Side-chain replacements in a minibinder for an HTH domain protein

Our target is an HTH domain protein: MSDEVEELRSQMNQLQDRVTELERRLDGDEETEAAEGIREFVESFDPSSHTERSLSIAYYLETYRDKEKFTVGDIEDGYRECRVKPASNMSDVLGRMEGRDWLLRDGTNGQTQLWRLTATALETVEEEINNGT

We start from this minibinder: MTWREYRRLSRRERRRFRREMKRALVENGLIPEEEVADVGFDGDYAEVMPKDENGDPDYSYYYYLLQ

This is the structural model for those sequences.
């Protein structure tokens, strides 16, 4: 008799764990909506190159997620959120953007280069957005 | 054409420009048509995407040429 009560409690605990896991999955849906926000922004920018796509992603991170310093990994995550495959050498992409005065190196996190947008890059994207209507 | 002038074009006009740029690069012997699936434009550079095993663009592998 007491064994039946303990078995029921075990089953209740298992059910509670399943509910908790389902609730965690629902939180993932909210992050999916955020990814759709970045995807819609990047898509409206209509990038035709990795530098243009990376520019639009970096702008979104700074403007809408308050992330002014970023890594190559942050840009790659932005590609994934847009459901687009990143280039195999994204460091080269960011280096080309630096050469165009779109990015500055802004310290390191361990061995990982930190980047930020220049004022030129911000003005460039904002001109596109304001004139693109 | 500057990058700013390119961005002022419509989406359709930008796609046409890239297609014409690819054609010109092939005609001048700067890229091999049989190995190239697509070309992106970076203002001062063309991003050249090779074909994958199926003949489709492989956007994860590219090189670039000065314009």
């Amino acid at each position: 008799m007491s064994d039946e009560v303990e078995e029921l409690r075990s089953q209740m605990n298992q059910l509670q764990d399943r509910v908790t896991e389902l609730e965690r999955r629902l939180d993932g849906d909210e992050e999916t909506e955020a990814a759709e926000g970045i995807r819609e922004f990047v898509e409206s920018f209509d990038p035709s190159s990795h530098t243009e796509r990376s520019l639009s992603i970096a702008y979104y991170l700074e403007t809408y997620r308050d992330k002014e310093k970023f890594t190559v990994g942050d840009i790659e995550d932005g590609y994934r959120e847009c459901r687009v495959k990143p280039a195999s050498n994204m460091s080269d992409v960011l280096g080309r953007m630096e050469g165009r005065d779109w990015l500055l190196r802004d310290g390191t996190n361990g061995q990982t280069q930190l980047w930020r947008l220049t004022a030129t890059a911000l003005e460039t994207v904002e001109e596109e957005i304001n004139n693109g209507t | 054409m500057t990058w700013r002038e390119y961005r002022r074009l419509s989406r359709r006009e930008r796609r046409r420009f890239r297609r014409e740029m690819k054609r010109a690069l092939v005609e001048n012997g700067l890229i091999p048509e049989e190995e190239v699936a697509d070309v992106g434009f970076d203002g001062d550079y063309a991003e050249v995407m090779p074909k994958d095993e199926n003949g489709d663009p492989d956007y994860s592998y590219y090189y670039y040429l000065l314009q």

Every structure and every change in binding here is computed, and none is confirmed by measurement.

1. We begin with arginine in place of the binder's Tyr6 and alanine in place of Arg11, and the mutant is predicted to bind far more loosely than its parent, the best design so far. In that parent, Tyr6 hydrogen-bonds to target Ser48, while Arg11 forms a salt bridge with target Asp46 and hydrogen-bonds to nearby backbone. Alanine cannot do Arg11's job, though either replacement could be responsible. We keep the parent.

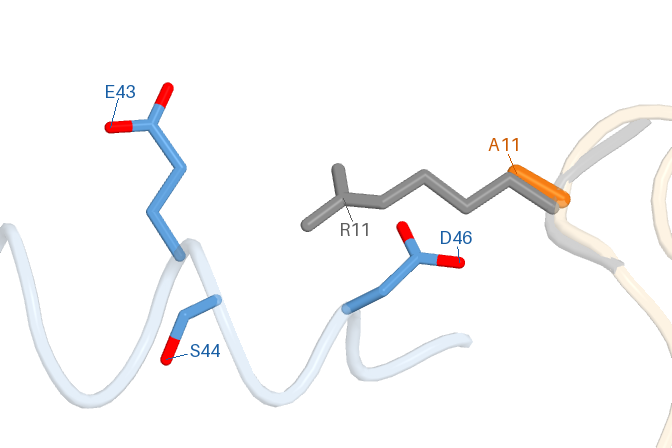
Alanine in place of Arg11, overlaid on the parent's pose near target Glu43, Ser44 and Asp46, with the old side chain gray, the new orange and target residues blue. The close-ups each come from a single predicted structure, whose polar contacts are dashed; some don't hold up in repeat predictions, and the text doesn't count them.

2. With lysine in place of Arg18 and serine in place of Asp42, the modelled hold is far looser than the parent's. Arg18 rests against target Ser48, and Asp42, on the first strand, pairs with target Arg96 and Arg100. Serine has no charge to offer those arginines, which may explain the loss.

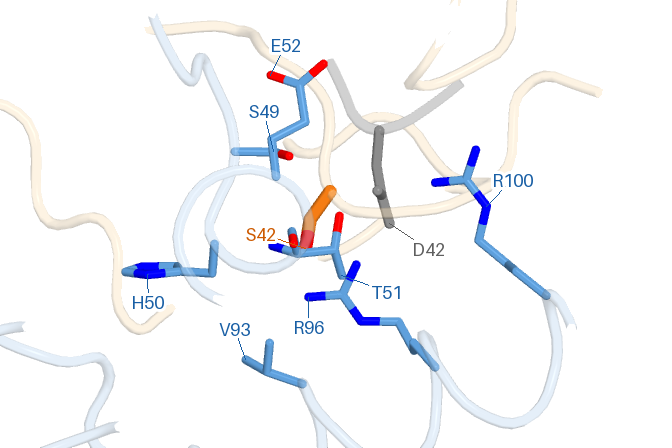
Serine in place of Asp42, overlaid on the parent's pose near target Thr51, Arg96 and Arg100.

3. Once we have leucine in place of Arg14 and asparagine in place of Glu47, predicted binding becomes much weaker. Both original residues make salt bridges, Arg14 to target Asp46 and Glu47 to target Arg96. Neutral side chains can preserve neither.

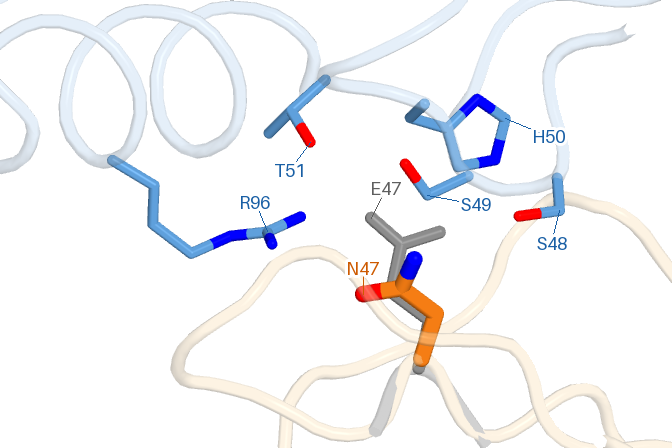
Asparagine in place of Glu47, overlaid on the parent's pose near target His50 and Arg96.

4. The outcome of lysine in place of Trp3 and tyrosine in place of Phe41 is a large loss of computed binding. Trp3 lies against target Glu52, Trp102 and Thr124, and Phe41 bonds through its backbone to target Ser48. Losing the broad indole or accommodating an extra hydroxyl might hurt, but no reliable complex emerges to tell us.

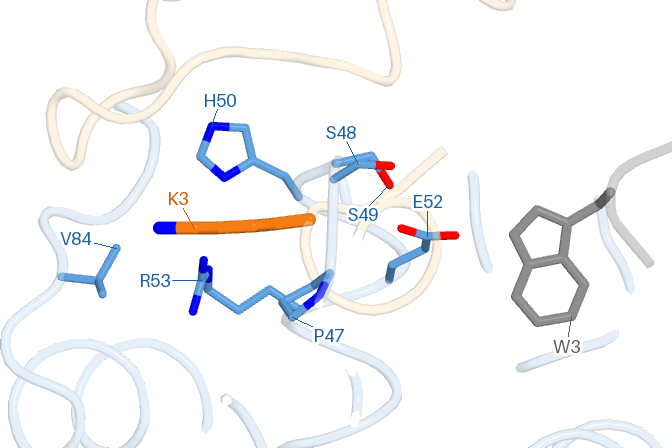
Lysine in place of Trp3, overlaid on the parent's pose with target Ser48, His50 and Glu52.

5. Lysine in place of Arg11, leucine in place of Glu47: a much worse binder, by prediction. Lysine keeps the charge facing target Asp46 but has fewer hydrogen-bonding options. Leucine can reproduce neither Glu47's bond to the target's His50 backbone nor its pairing with Arg96, plausibly the greater sacrifice.

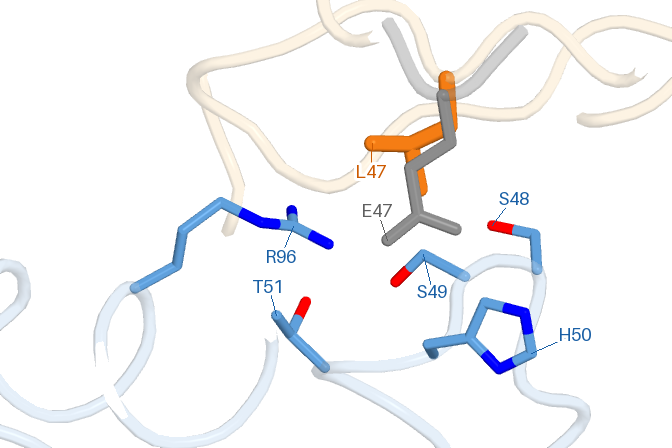
Leucine in place of Glu47, overlaid on the parent's pose near target Ser49, His50 and Arg96.

6. Here we evaluate phenylalanine in place of Arg4 and asparagine in place of Asp42, and the mutant is predicted to bind more loosely. Position 4 trades a salt bridge with target Glu127 for contact with Thr124. Asn42 still hydrogen-bonds to target Thr51 but loses the bridges to Arg96 and Arg100. The binder shifts, and its Glu47 also stops pairing with target Arg96. New packing apparently fails to repay the lost charge pairs.

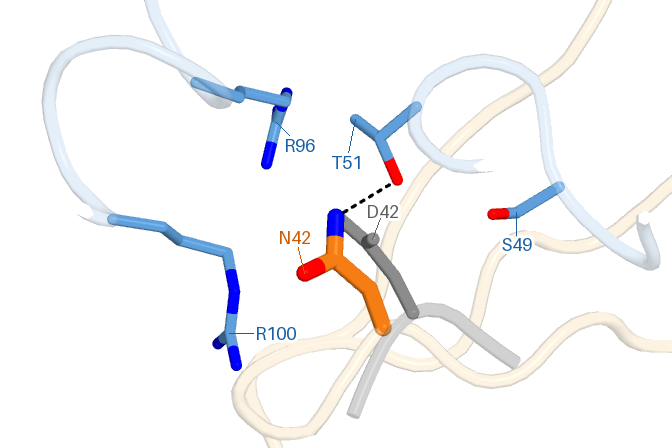
Asparagine in place of Asp42, with target Thr51, Arg96 and Arg100.

7. Judged against the parent, the mutant with aspartate in place of Trp3 and lysine in place of Glu53 has a far looser predicted hold. The binder's Glu53 sits in a loop without lasting target contact. Suspicion therefore leans toward Asp3, which would bring a negative charge beside target Glu52.

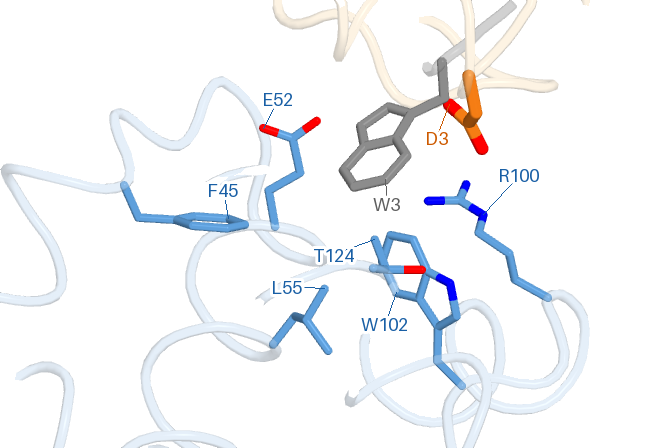
Aspartate in place of Trp3, with target Glu52, Trp102 and Thr124.

8. Once asparagine in place of Arg18 and tyrosine in place of Met49 are introduced, modelled binding becomes tighter. Asn18 only grazes target Ser48, but Tyr49 hydrogen-bonds to that serine's backbone, where methionine had no consistent partner. Elsewhere, binder Arg15 gains a bridge to target Asp46 and binder Asp42 a bond to target Ser49, while Arg11 loses its bonds to the target's backbone. Neither replacement is tested alone, and both pass into our new parent.

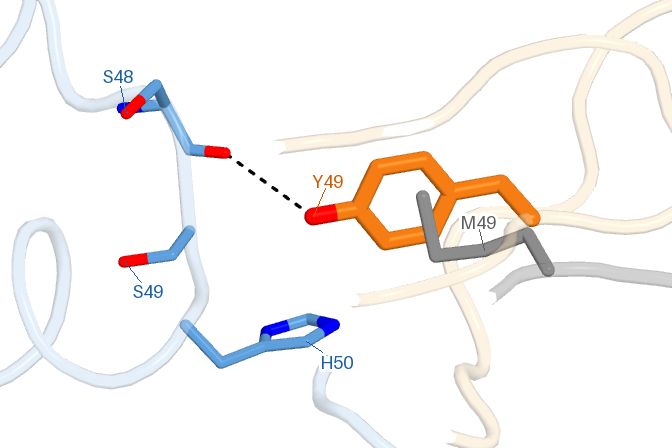
Tyrosine in place of Met49, with target Ser48, Ser49 and His50.

9. The result of arginine in place of Trp3 and alanine in place of Tyr45 is a steep loss of predicted binding. Two rings go at once, one lying against target Trp102, the other just brushing target Arg96 and Arg100. Without a dependable bound structure, the contacts leave the cause open.

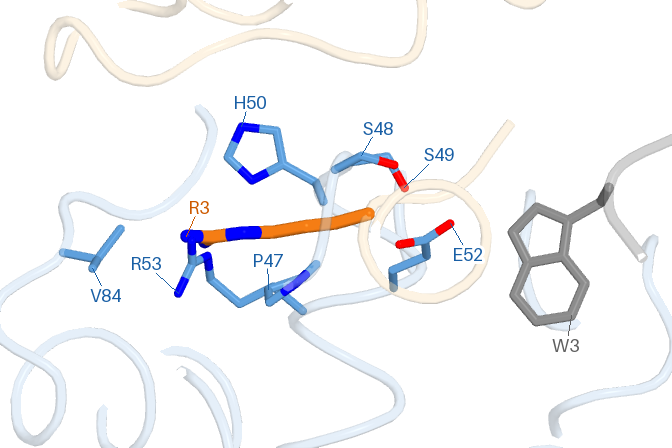
Arginine in place of Trp3, overlaid on the parent's pose with target Ser48, His50 and Glu52.

10. Isoleucine in place of Trp3, glutamine in place of Glu47: a far worse predicted binder. Isoleucine cannot donate tryptophan's hydrogen bond to target Glu52. Glutamine has glutamate's shape but lacks the charge that suits target Arg96. Both losses may contribute.

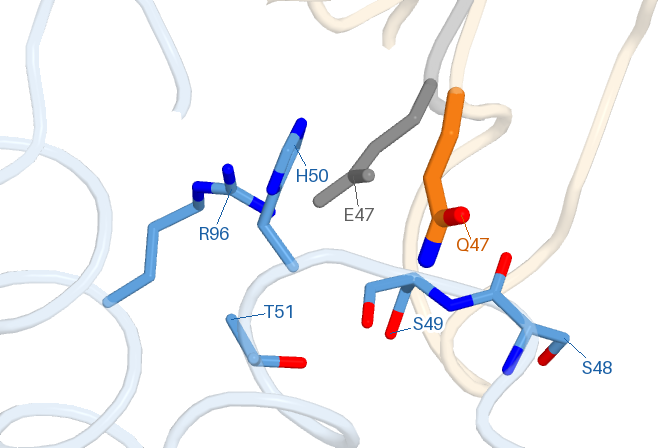
Glutamine in place of Glu47, overlaid on the parent's pose near target His50 and Arg96.

11. Now we evaluate glutamine in place of Glu20 and phenylalanine in place of Tyr49, and expected binding is far looser. Glu20 makes no persistent target contact, whereas phenylalanine removes the hydroxyl that reaches the backbone of target Ser48. That suggests the bond matters, although an indirect effect of Gln20 remains possible.

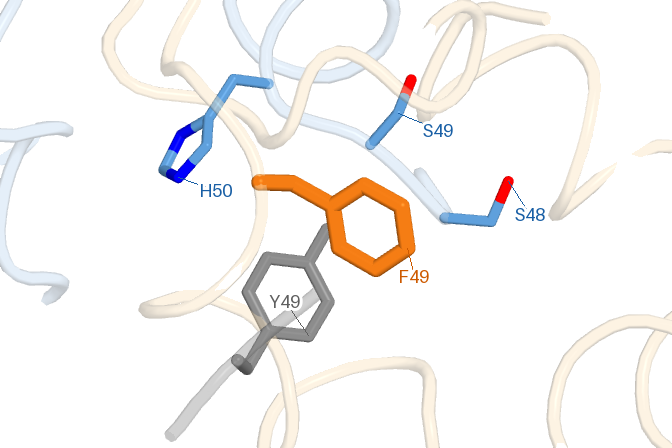
Phenylalanine in place of Tyr49, overlaid on the parent's pose near target Ser48, Ser49 and His50.

12. With histidine in place of Tyr6 and glycine in place of Arg7, the computed grip is much looser than the parent's. Tyr6 bonds to target Ser48. Arg7 bridges target Glu52 and Glu128 and bonds to the backbone of Phe45 and Asp46. Glycine gives up that whole network and may also destabilize the first helix.

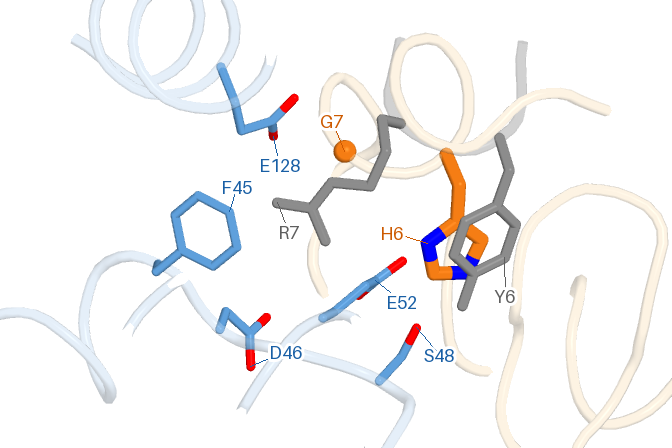
Glycine in place of Arg7 and histidine in place of Tyr6, with target Phe45, Asp46, Ser48, Glu52 and Glu128.

13. Put arginine in place of Trp3 and alanine in place of Gly40, and predicted binding becomes tighter. Arg3 keeps contact with target Trp102 and forms salt bridges with Glu52 and Glu128, despite the target's positive Arg100 nearby. Ala40 settles against target Ser48, which glycine hardly reached. Arg3 also appears in the unsuccessful ninth mutant, so its company seems to matter. We carry both replacements forward.

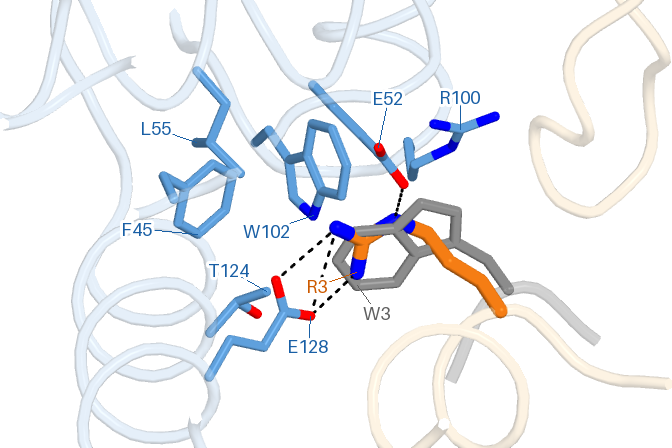
Arginine in place of Trp3, with target Glu52, Arg100, Trp102 and Glu128.

14. The outcome of alanine in place of both Tyr45 and Pro50 is a large loss of modelled binding. Neither second-strand residue has much contact to lose. Yet Arg3 no longer packs against target Glu52, nor Ala40 against target Ser48, although binder Asp44 gains a bridge to target Arg100. Perhaps proline's rigidity helps position the binding surface.

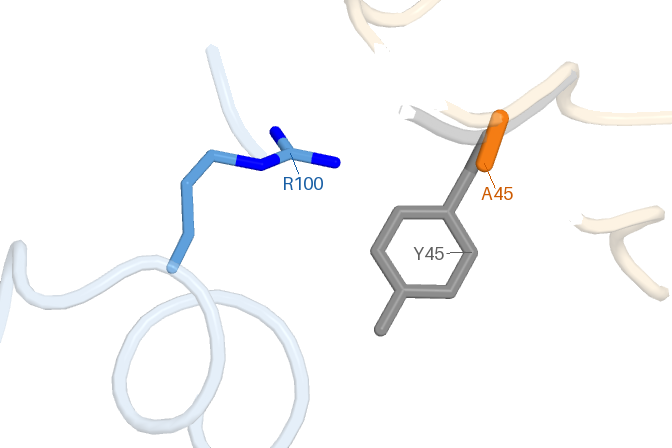
Alanine in place of Tyr45 near target Arg100, with the parent overlaid on the new pose.

15. Lysine in place of Arg8, histidine in place of Glu47: much worse binding is predicted. Arg8 only skims target Glu127, and lysine keeps its charge. Histidine is the likelier problem, since it offers target Arg96 no negative partner. Every mutant lacking Glu47 fares badly, though always alongside another replacement.

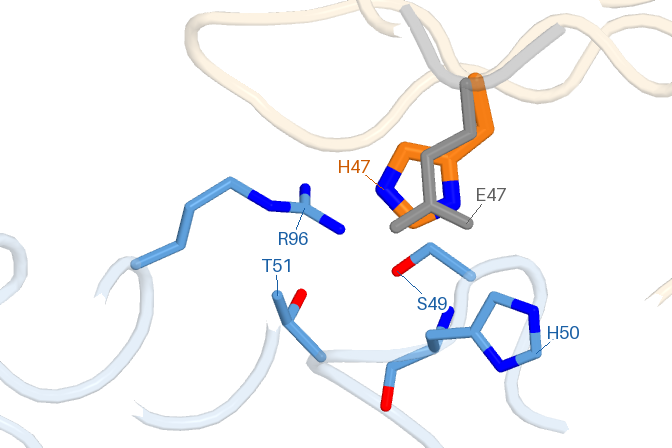
Histidine in place of Glu47, overlaid on the parent's pose near target His50 and Arg96.

16. We turn to glutamate in place of Arg23 and alanine in place of Tyr45, and this mutant is predicted to bind more tightly. Position 23 has no regular target partner before or after, and position 45 loses a glancing contact with target Arg100, so the contacts do not explain the gain. Ala45 is tolerated here, which points toward the proline replacement as the fourteenth mutant's problem. This mutant becomes the parent.

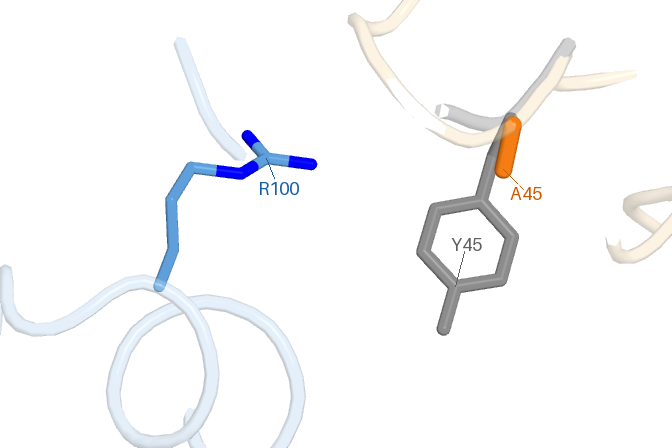
Alanine in place of Tyr45, with target Arg100.

17. Against that parent, glutamine in place of Arg14 with asparagine in place of Tyr59 gives a far looser computed hold. Glutamine cannot keep the salt bridge to target Asp46, echoing the third mutant. Tyr59 bonds to target His50 through its own backbone, so any harm from asparagine may come through the loop's shape.

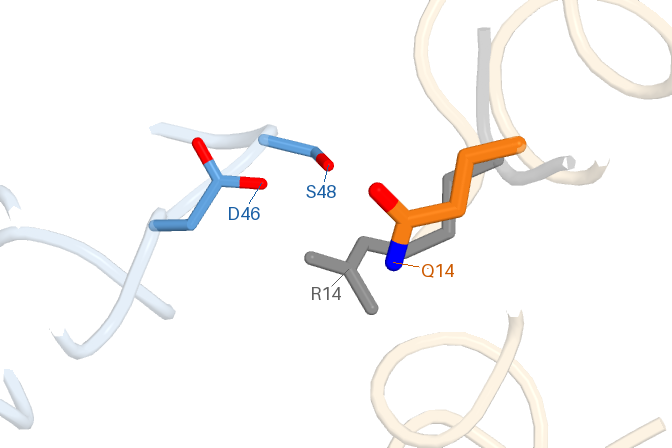
Glutamine in place of Arg14, overlaid on the parent's pose near target Asp46 and Ser48.

18. Once serine stands in place of Tyr6 and glutamate in place of Tyr59, predicted binding becomes far weaker. Serine keeps a hydroxyl but is probably too short to reach target Ser48, and glutamate may disturb the loop that meets target His50. The parent stays.

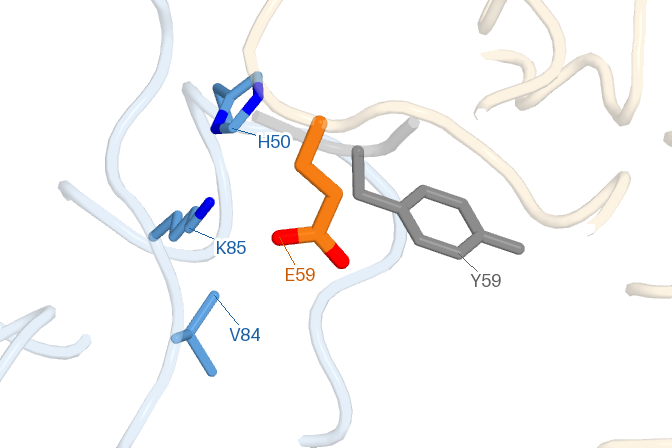
Glutamate in place of Tyr59, overlaid on the parent's pose near target His50, Val84 and Lys85.

The best design overall is the sixteenth mutant, predicted to bind far better than the start. It carries Arg3, Asn18, Glu23, Ala40, Ala45 and Tyr49: MTRREYRRLSRRERRRFNREMKEALVENGLIPEEEVADVAFDGDAAEVYPKDENGDPDYSYYYYLLQ

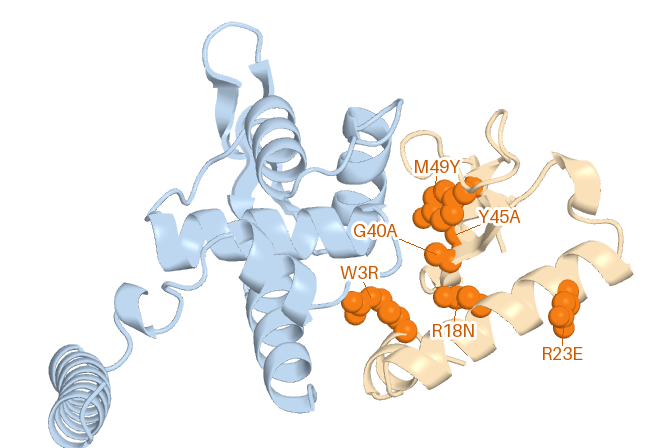
The final complex, with the target pale blue, the binder pale orange and side chains that differ from the start as orange spheres.

So what does this target want? The predictions favor arginines at binder positions 3, 4, 7, 8, 11 and 14, facing the target's acidic Asp46, Glu52, Glu127 and Glu128. They favor acids at 42 and 47, supported by Asp44, facing target Arg96 and Arg100. Around target Ser48, they favor tyrosine hydroxyls at 6 and 49 and a small packing residue at 40. Binder Tyr62 also lies against target His50, Ala87, Val93 and Arg96, though no mutant tests it.

The predictions argue against neutralizing those charge pairs, placing an acid at position 3, shortening Tyr6, or removing Pro50 or the hydroxyl of Tyr49. Because the replacements come in pairs, each preference at a single position remains an inference.